# Interface swaps in a minibinder against ClpS

The target is the bacterial ATP-dependent Clp protease adapter protein ClpS.

Target sequence: MSDKNHQNDEQRGVAVKERTKTKRPKLYKVLLHNDDFTTMEFVIEILTRFFNKERTDAMRVMLLVHHTGAGVAGVYTHEIAETKVAIVTEYAEKHEHPLKVSMEAD

Starting binder: SIRQQRIDAIREATAAAPLLQDYWDRHIPIPRQVILFIIEYQQEQVGPALPDPDAFDRLYARAEAEPSPRTALRMLIDELREQAGILRGLL

Here is the predicted structure of the unmutated complex.
């Protein structure tokens, strides 16, 4: 039981290691969301320009966005995903597209 | 070179056709506007490499006039396969 592992030096050493939570950095999906106003050519541009997709793969993702409501543009570490969300959101706003971009744990 | 452009165009068309065929086979509807966008996109990417460089522009006109989006999707899939075959014959 966890409270017994805290009572002496050799057990505290083992218990500390057992209680040390080893969390690996998580990866995050960046998602593009469907809406009625963002053009398909803009979605293709986003995927090729910011997510390094080949043209047919960008088309595949664009079709998924349209058909299912959202598509995965890429999977990244937290910091990179945040950057992708920010720069793509800003780019879409500048070009007057209401494209919603989000991230979630993979 | 035109030969490299044709190789790239074959790659594009042969990747697009099975993607669209999957939607056809599963009866997943694709709206007319999306089909027309894809035709226009193929005109830009594949058209310059074709012996008949306006083939996808003519397809656009036919698909736009077609009352059934499902029939228009069939037309697009068939055109992609036909043009890839023509290009392969020229290499």
């Amino acid at each position: 039981m966890s409270d017994k592992n805290h009572q002496n030096d050799e057990q505290r050493g083992v218990a500390v290691k057992e209680r040390t939570k080893t969390k690996r950095p998580k990866l995050y999906k960046v998602l593009l969301h469907n809406d009625d106003f963002t053009t398909m050519e803009f979605v293709i541009e986003i995927l090729t320009r910011f997510f390094n997709k080949e043209r047919t793969d960008a088309m595949r993702v664009m079709l998924l966005v349209h058909h299912t409501g959202a598509g995965v543009a890429g999977v990244y570490t937290h910091e990179i995903a945040e950057t992708k969300v920010a720069i793509v959101t800003e780019y879409a706003e500048k070009h007057e597209h209401p494209l919603k971009v989000s991230m979630e744990a993979d | 070179s035109i030969r490299q452009q044709r190789i790239d165009a074959i790659r594009e068309a042969t990747a697009a056709a099975p993607l669209l065929q999957d939607y056809w086979d599963r009866h997943i509807p694709i709206p007319r506007q999306v089909i027309l966008f894809i035709i226009e996109y193929q005109q830009e990417q594949v058209g310059p490499a074709l012996p008949d460089p306006d083939a996808f522009d003519r397809l656009y006109a036919r698909a736009e006039a077609e009352p059934s989006p499902r029939t228009a999707l069939r037309m697009l899939i068939d055109e992609l396969r036909e043009q890839a075959g023509i290009l392969r014959g020229l290499l």

All structures and binding effects described here are computed predictions, not measurements.

## Y23I

The first variant puts isoleucine in place of Y23, a residue in the binder's first helix that rests against target L63. This is predicted to weaken binding greatly, so the starting design remains the incumbent. No reliable bound model emerges. A short, branched side chain probably cannot cover the surface that the tyrosine ring reaches.

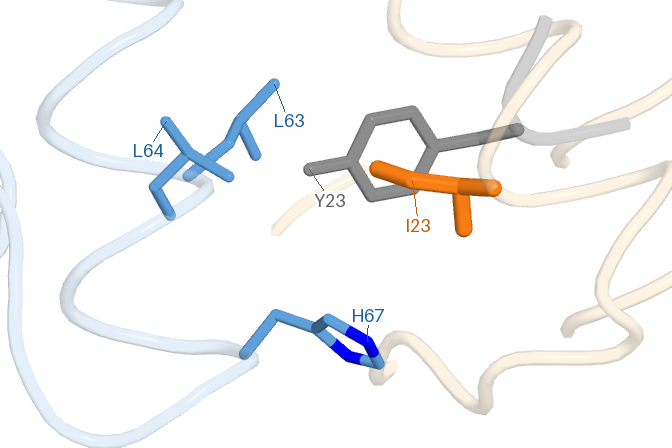
Y23I near target L63, L64 and H67, with the old side chain gray, the new one orange and target residues blue. Only one of the repeated predictions is pictured each time, with dashes for its possible hydrogen bonds; the text goes by what most predictions agree on, which may be fewer bonds.

## Q21E and Y41W

Binder Q21, in helix 1, has no consistent target contact, while Y41, in helix 2, lies against target I44, R55 and M59. Predicted binding is improved, and both swaps carry forward. E21 also makes no lasting contact, and W41 keeps the tyrosine's partners. Elsewhere, binder E12 gains packing against target R55, and binder V34 against target M62. The larger ring may fill this patch more fully, but neither swap is tested alone.

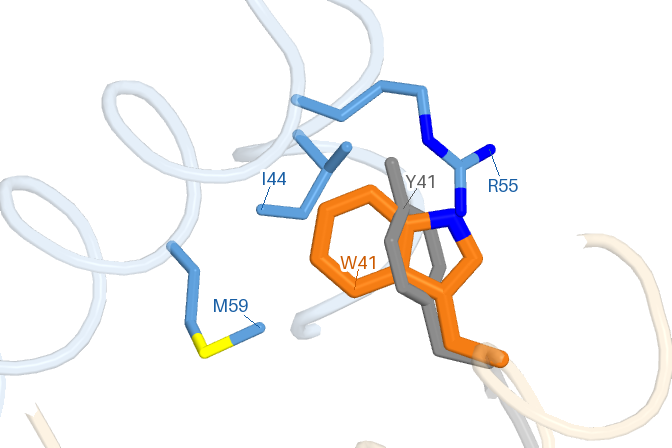
Y41W beside target I44, R55 and M59.

## A16H and I38R

Binder A16, in helix 1, only grazes target T56 and M59, while I38, in helix 2, sits against that same methionine. The pair is predicted to weaken binding severely and is dropped. The binder's placement becomes uncertain. Arginine would bring a charge into a greasy contact, and histidine may crowd the space around alanine, so either could be responsible.

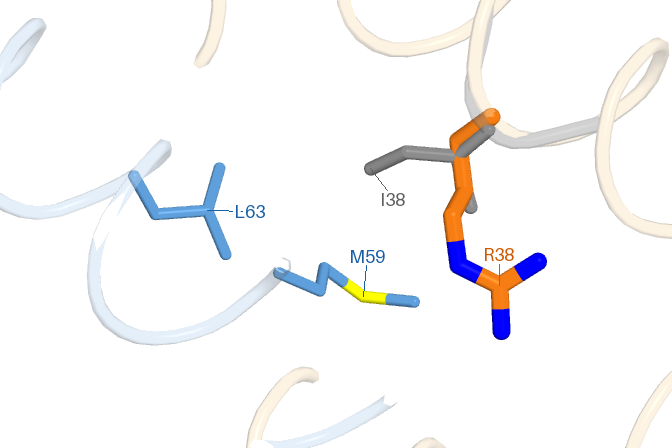
I38R overlaid on the incumbent's pose, with target M59 and L63.

## L19I

In the binder's first helix, L19 touches target M59, R60 and L63. Swapping it for its isomer is predicted to strengthen binding, and I19 joins the incumbent. Isoleucine keeps M59 and R60 but gives up L63, while neighboring binder L20 now reaches M59. Moving the branch closer to the backbone may let the helix settle more snugly around that methionine.

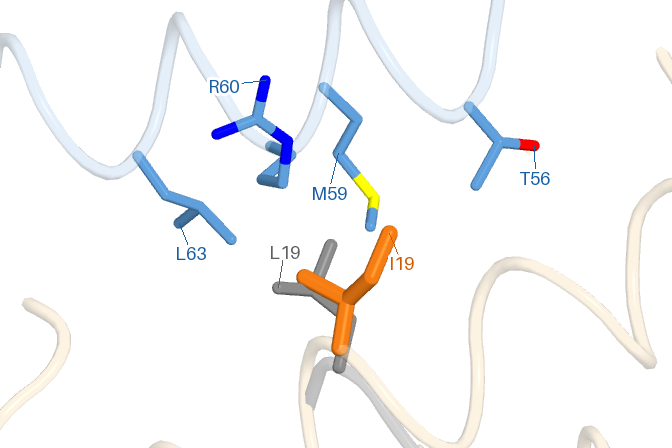
L19I among target T56, M59, R60 and L63.

## E12N and I38E

Binder E12, in helix 1, forms a salt bridge with target R55, and binder I38 leans on target M59. With both swapped, predicted binding is sharply reduced and the incumbent stays. There is no dependable complex to inspect. Asparagine cannot form the salt bridge, and glutamate at 38 probably pays to shed water beside a nonpolar partner.

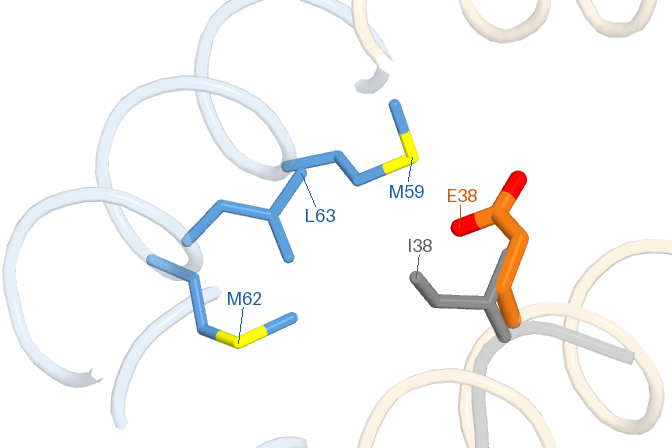
I38E superimposed on the incumbent's pose, near target M59, M62 and L63.

## E12D and I28L

This variant shortens the binder acid paired with target R55 and changes I28, a loop residue touching target H67. Predicted binding is essentially unchanged, and neither swap is kept. D12 still makes the salt bridge, and L28 still meets H67. Both positions seem to tolerate a small change in shape when the chemistry is preserved.

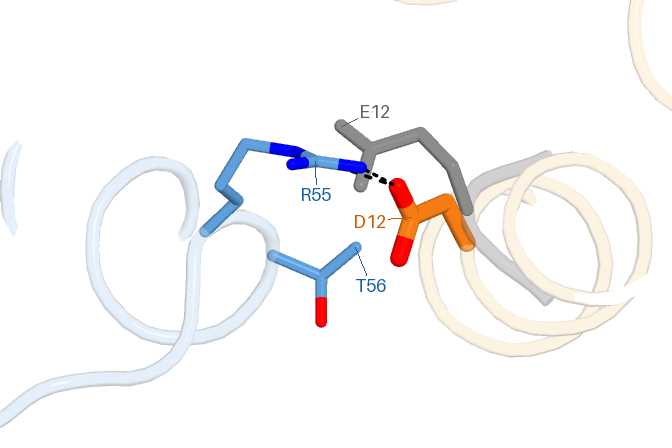
E12D beside target R55 and T56.

## Y23T and F37I

In the incumbent, Y23 covers target L63 and H67, while F37, in helix 2, nestles among target M40, E41, I44 and M62. Replacing both rings is predicted to weaken binding greatly, and the variant is set aside. The binder shifts, and neither new residue holds a contact. Binder E12 also loses its salt bridge to target R55, and binder A15 and I19 leave target T56 and M59, respectively. One or both rings may therefore help position the whole binder.

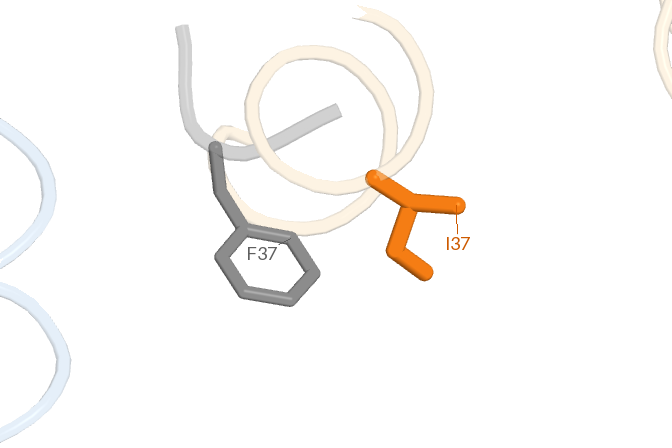
F37I, with the incumbent binder overlaid on the variant's pose.

## A16S and I19L

Binder A16 brushes target T56 and M59, and binder I19 rests on target M59 and R60. With serine at 16 and leucine back at 19, predicted binding is reduced, so the incumbent stands. S16 makes a hydrogen bond to T56 and L19 regains target L63, but binder L20 loses M59. The new hydrogen bond apparently does not make up for the altered packing.

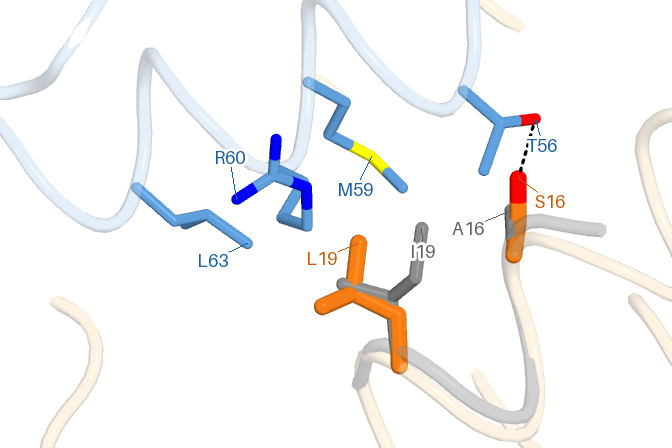
I19L and A16S with target T56, M59, R60 and L63.

## F37V and W41R

Both swaps fall in binder helix 2, where F37 contacts target M40, E41, I44 and M62, and W41 contacts target I44, R55 and M59. Predicted binding is much reduced, and both are discarded. The model finds no convincing bound arrangement. Valine is probably too small to replace the phenyl ring, and the new arginine could be repelled by target R55.

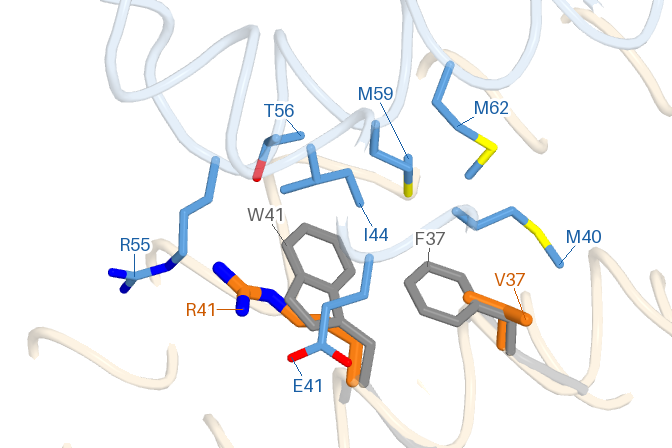
F37V and W41R placed on the incumbent's pose, with target M40, E41, I44, R55, T56, M59 and M62.

## E12I and F37V

Here valine again replaces binder F37, the ring against target M40, E41, I44 and M62, while isoleucine replaces the acid paired with target R55. The combination is predicted to weaken binding heavily and is not retained. I12 only skims target T56, and V37 keeps just target E41. Losing the salt bridge and losing the hydrophobic packing could both contribute.

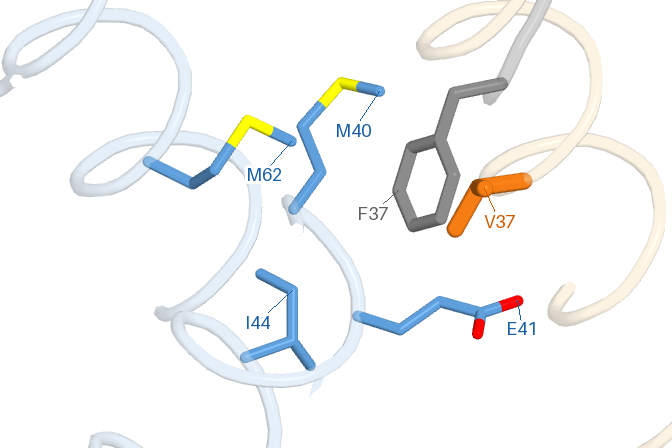
F37V with target M40, E41, I44 and M62.

## Q33M

Q33, early in binder helix 2, makes only glancing contact with target M40. With methionine there, predicted binding is greatly reduced, and the incumbent keeps its glutamine. M33 touches M40 just as lightly, so the contacts do not explain the result.

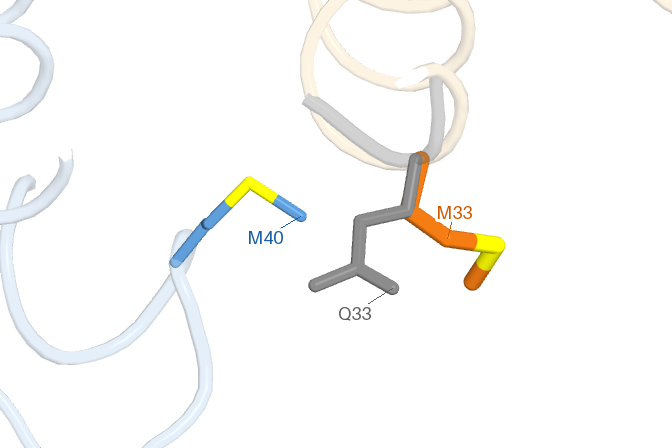
Q33M next to target M40.

## I30R and I38K

Binder loop residue I30 lies against target L63, and binder I38 against target M59. Making both basic is predicted to weaken binding drastically, leaving the incumbent in place. No trustworthy pose results. The likely cost is burying charges against hydrophobic side chains. That fits the arginine and glutamate variants at 38, although each of these charges comes with a second swap.

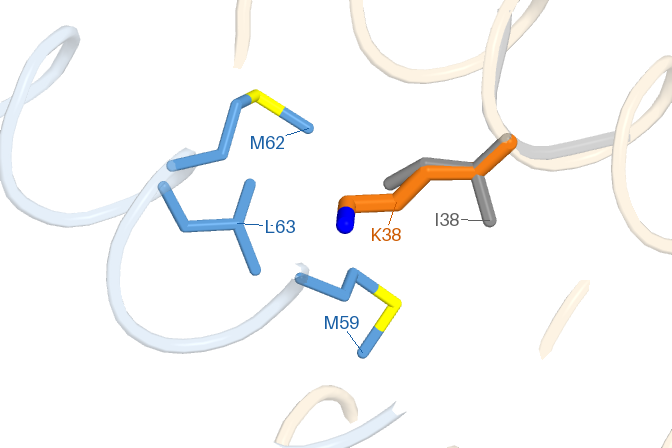
I38K overlaid on the incumbent's pose, beside target M59, M62 and L63.

## I35V and W41Y

In binder helix 2, I35 has no regular partner on the target, whereas W41 meets target I44, R55 and M59. Predicted binding is about the same after these swaps, so the incumbent is retained. V35 stays out of steady contact. Y41 packs against I44 and R55 and hydrogen bonds to the R55 backbone, but loses M59, while binder I38 gains target L63. These changes may offset one another, and they caution against crediting tryptophan alone for the earlier gain.

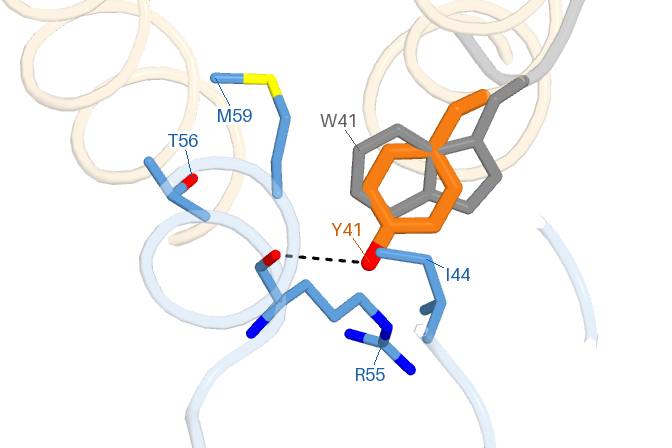
W41Y near target I44, R55, T56 and M59.

## I19Y and W41V

This variant enlarges binder I19, which touches target M59 and R60, and shrinks binder W41, which touches target I44, R55 and M59. Predicted binding is steeply reduced, and neither swap carries forward. The binder cannot be placed with confidence. Tyrosine may be too bulky at 19, and valine may leave a gap at 41.

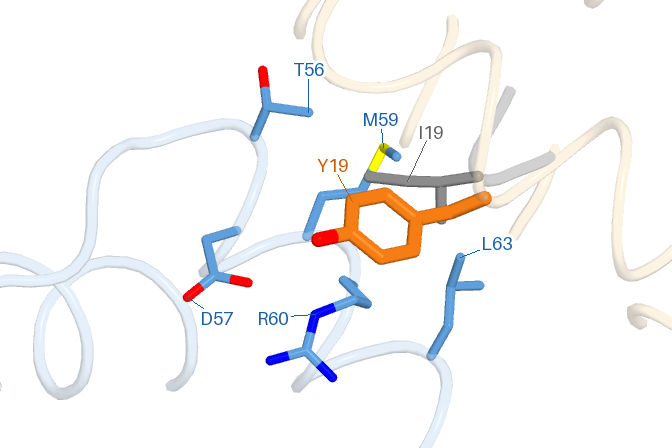
I19Y set onto the incumbent's pose, among target T56, D57, M59, R60 and L63.

## W41Y and Q45G

Binder W41 rests on target I44, R55 and M59. One turn along helix 2, Q45 both packs against R55 and hydrogen bonds to it. The two swaps are predicted to strengthen binding, and this variant becomes the incumbent.

Y41 keeps the tryptophan's partners and adds hydrogen bonding with R55 through backbone atoms. G45 hardly reaches R55, but binder E44 now forms a salt bridge with it, and binder I38 picks up target L63. Removing the glutamine side chain may free the arginine to pair with E44. Since W41Y alongside I35V makes little difference, Q45G plausibly matters, though it is not tested alone.

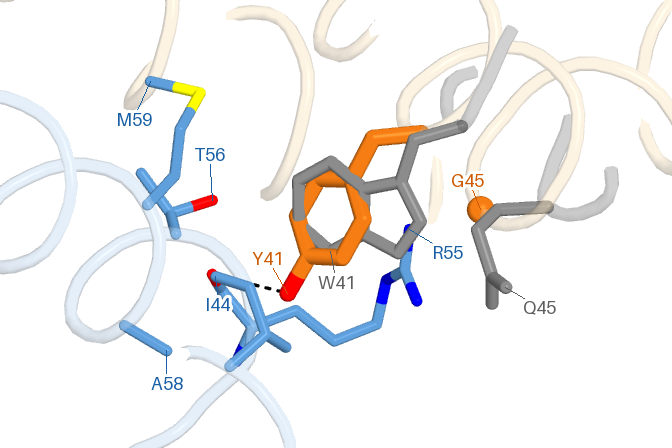
W41Y and Q45G with target I44, R55, T56, A58 and M59.

## I38L and Y41F

Binder I38 now spans target M59 and L63, while binder Y41 lies on target I44, R55 and M59 and hydrogen bonds with R55. These swaps leave predicted binding roughly unchanged and are not adopted. F41 keeps the packing and the hydrogen bond made through its own backbone, but loses the one to the R55 backbone. Binder L38 holds only M59, and binder I30 also leaves L63. Meanwhile, binder A16 and P31 gain target M59 and H66, respectively. The ring at 41 seems to matter more than its hydroxyl.

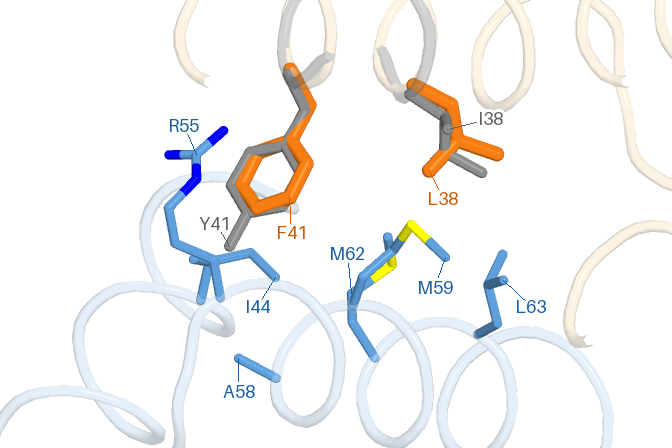
Y41F and I38L with target I44, R55, A58, M59, M62 and L63.

## I30M and F37H

The binder's I30 touches target L63, and its F37 sits among target M40, E41, I44 and M62. This pair is predicted to weaken binding, so the incumbent holds. M30 preserves the L63 contact, whereas H37 keeps M40 and E41 but loses I44 and M62. The smaller, more polar ring is the likelier cause, though a cost from methionine cannot be excluded.

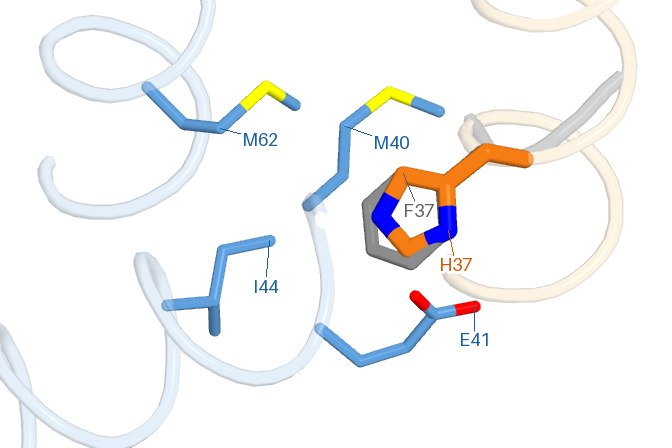
F37H among target M40, E41, I44 and M62.

## I19L

Binder I19, against target M59 and R60, goes back to leucine with no accompanying swap. Predicted binding is greatly reduced, and isoleucine stays. No well-defined complex is obtained. The direction agrees with both earlier comparisons of these isomers and suggests that branch position matters here. The contacts do not explain the size of the loss, since earlier designs with L19 do dock in the models.

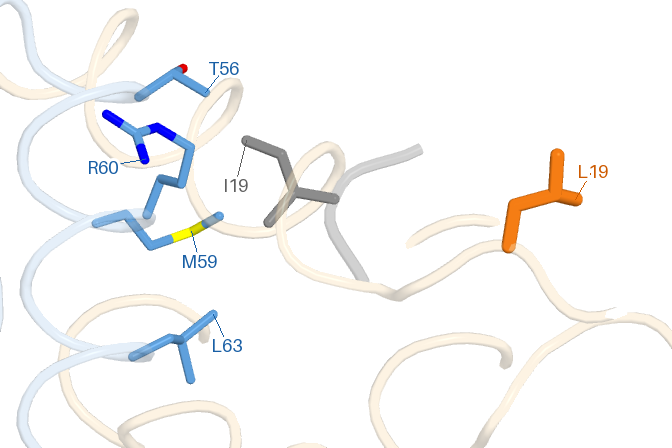
I19L superimposed on the incumbent's pose, with target T56, M59, R60 and L63.

## The resulting design and what ClpS favors

The best design overall is the one produced by W41Y and Q45G. It differs from the start by L19I, Q21E and Q45G, with position 41 back at tyrosine. Its predicted binding is greatly improved over the start, and its interface is modelled with confidence.

Final binder: SIRQQRIDAIREATAAAPILEDYWDRHIPIPRQVILFIIEYQQEGVGPALPDPDAFDRLYARAEAEPSPRTALRMLIDELREQAGILRGLL

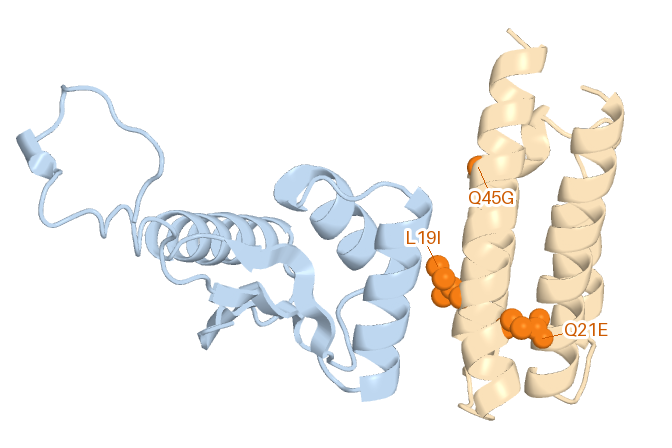
The final complex, with the target pale blue, the binder pale orange and side chains that differ from the start as orange spheres.

The predictions favor a binder that covers the target's helical patch of M40, I44, M59, M62 and L63 with well-fitted nonpolar side chains. Aromatic rings at binder positions 23, 37 and 41 appear to anchor it. Tyrosine suits 23, against target L63 and H67, and phenylalanine suits 37, where it reaches target I44 and M62. Position 41 accepts tyrosine, tryptophan or phenylalanine. Around target M59, the models prefer isoleucine to leucine at binder 19 and accept either at 38. Binder A15, L20, I28, I30 and V34 complete the packing.

The main polar partner is target R55. The favored arrangement gives it an acid at binder 12, either glutamate or aspartate, and another at 44, with glycine at 45 perhaps making room.

The predictions argue against charges at binder 30, 38 or 41, against trading the anchoring rings for small or polar side chains, and against a bulky ring at 19 or loss of the acid at 12, although most of that evidence comes from paired swaps. They also favor glutamine over methionine at 33, despite how little that position touches the target.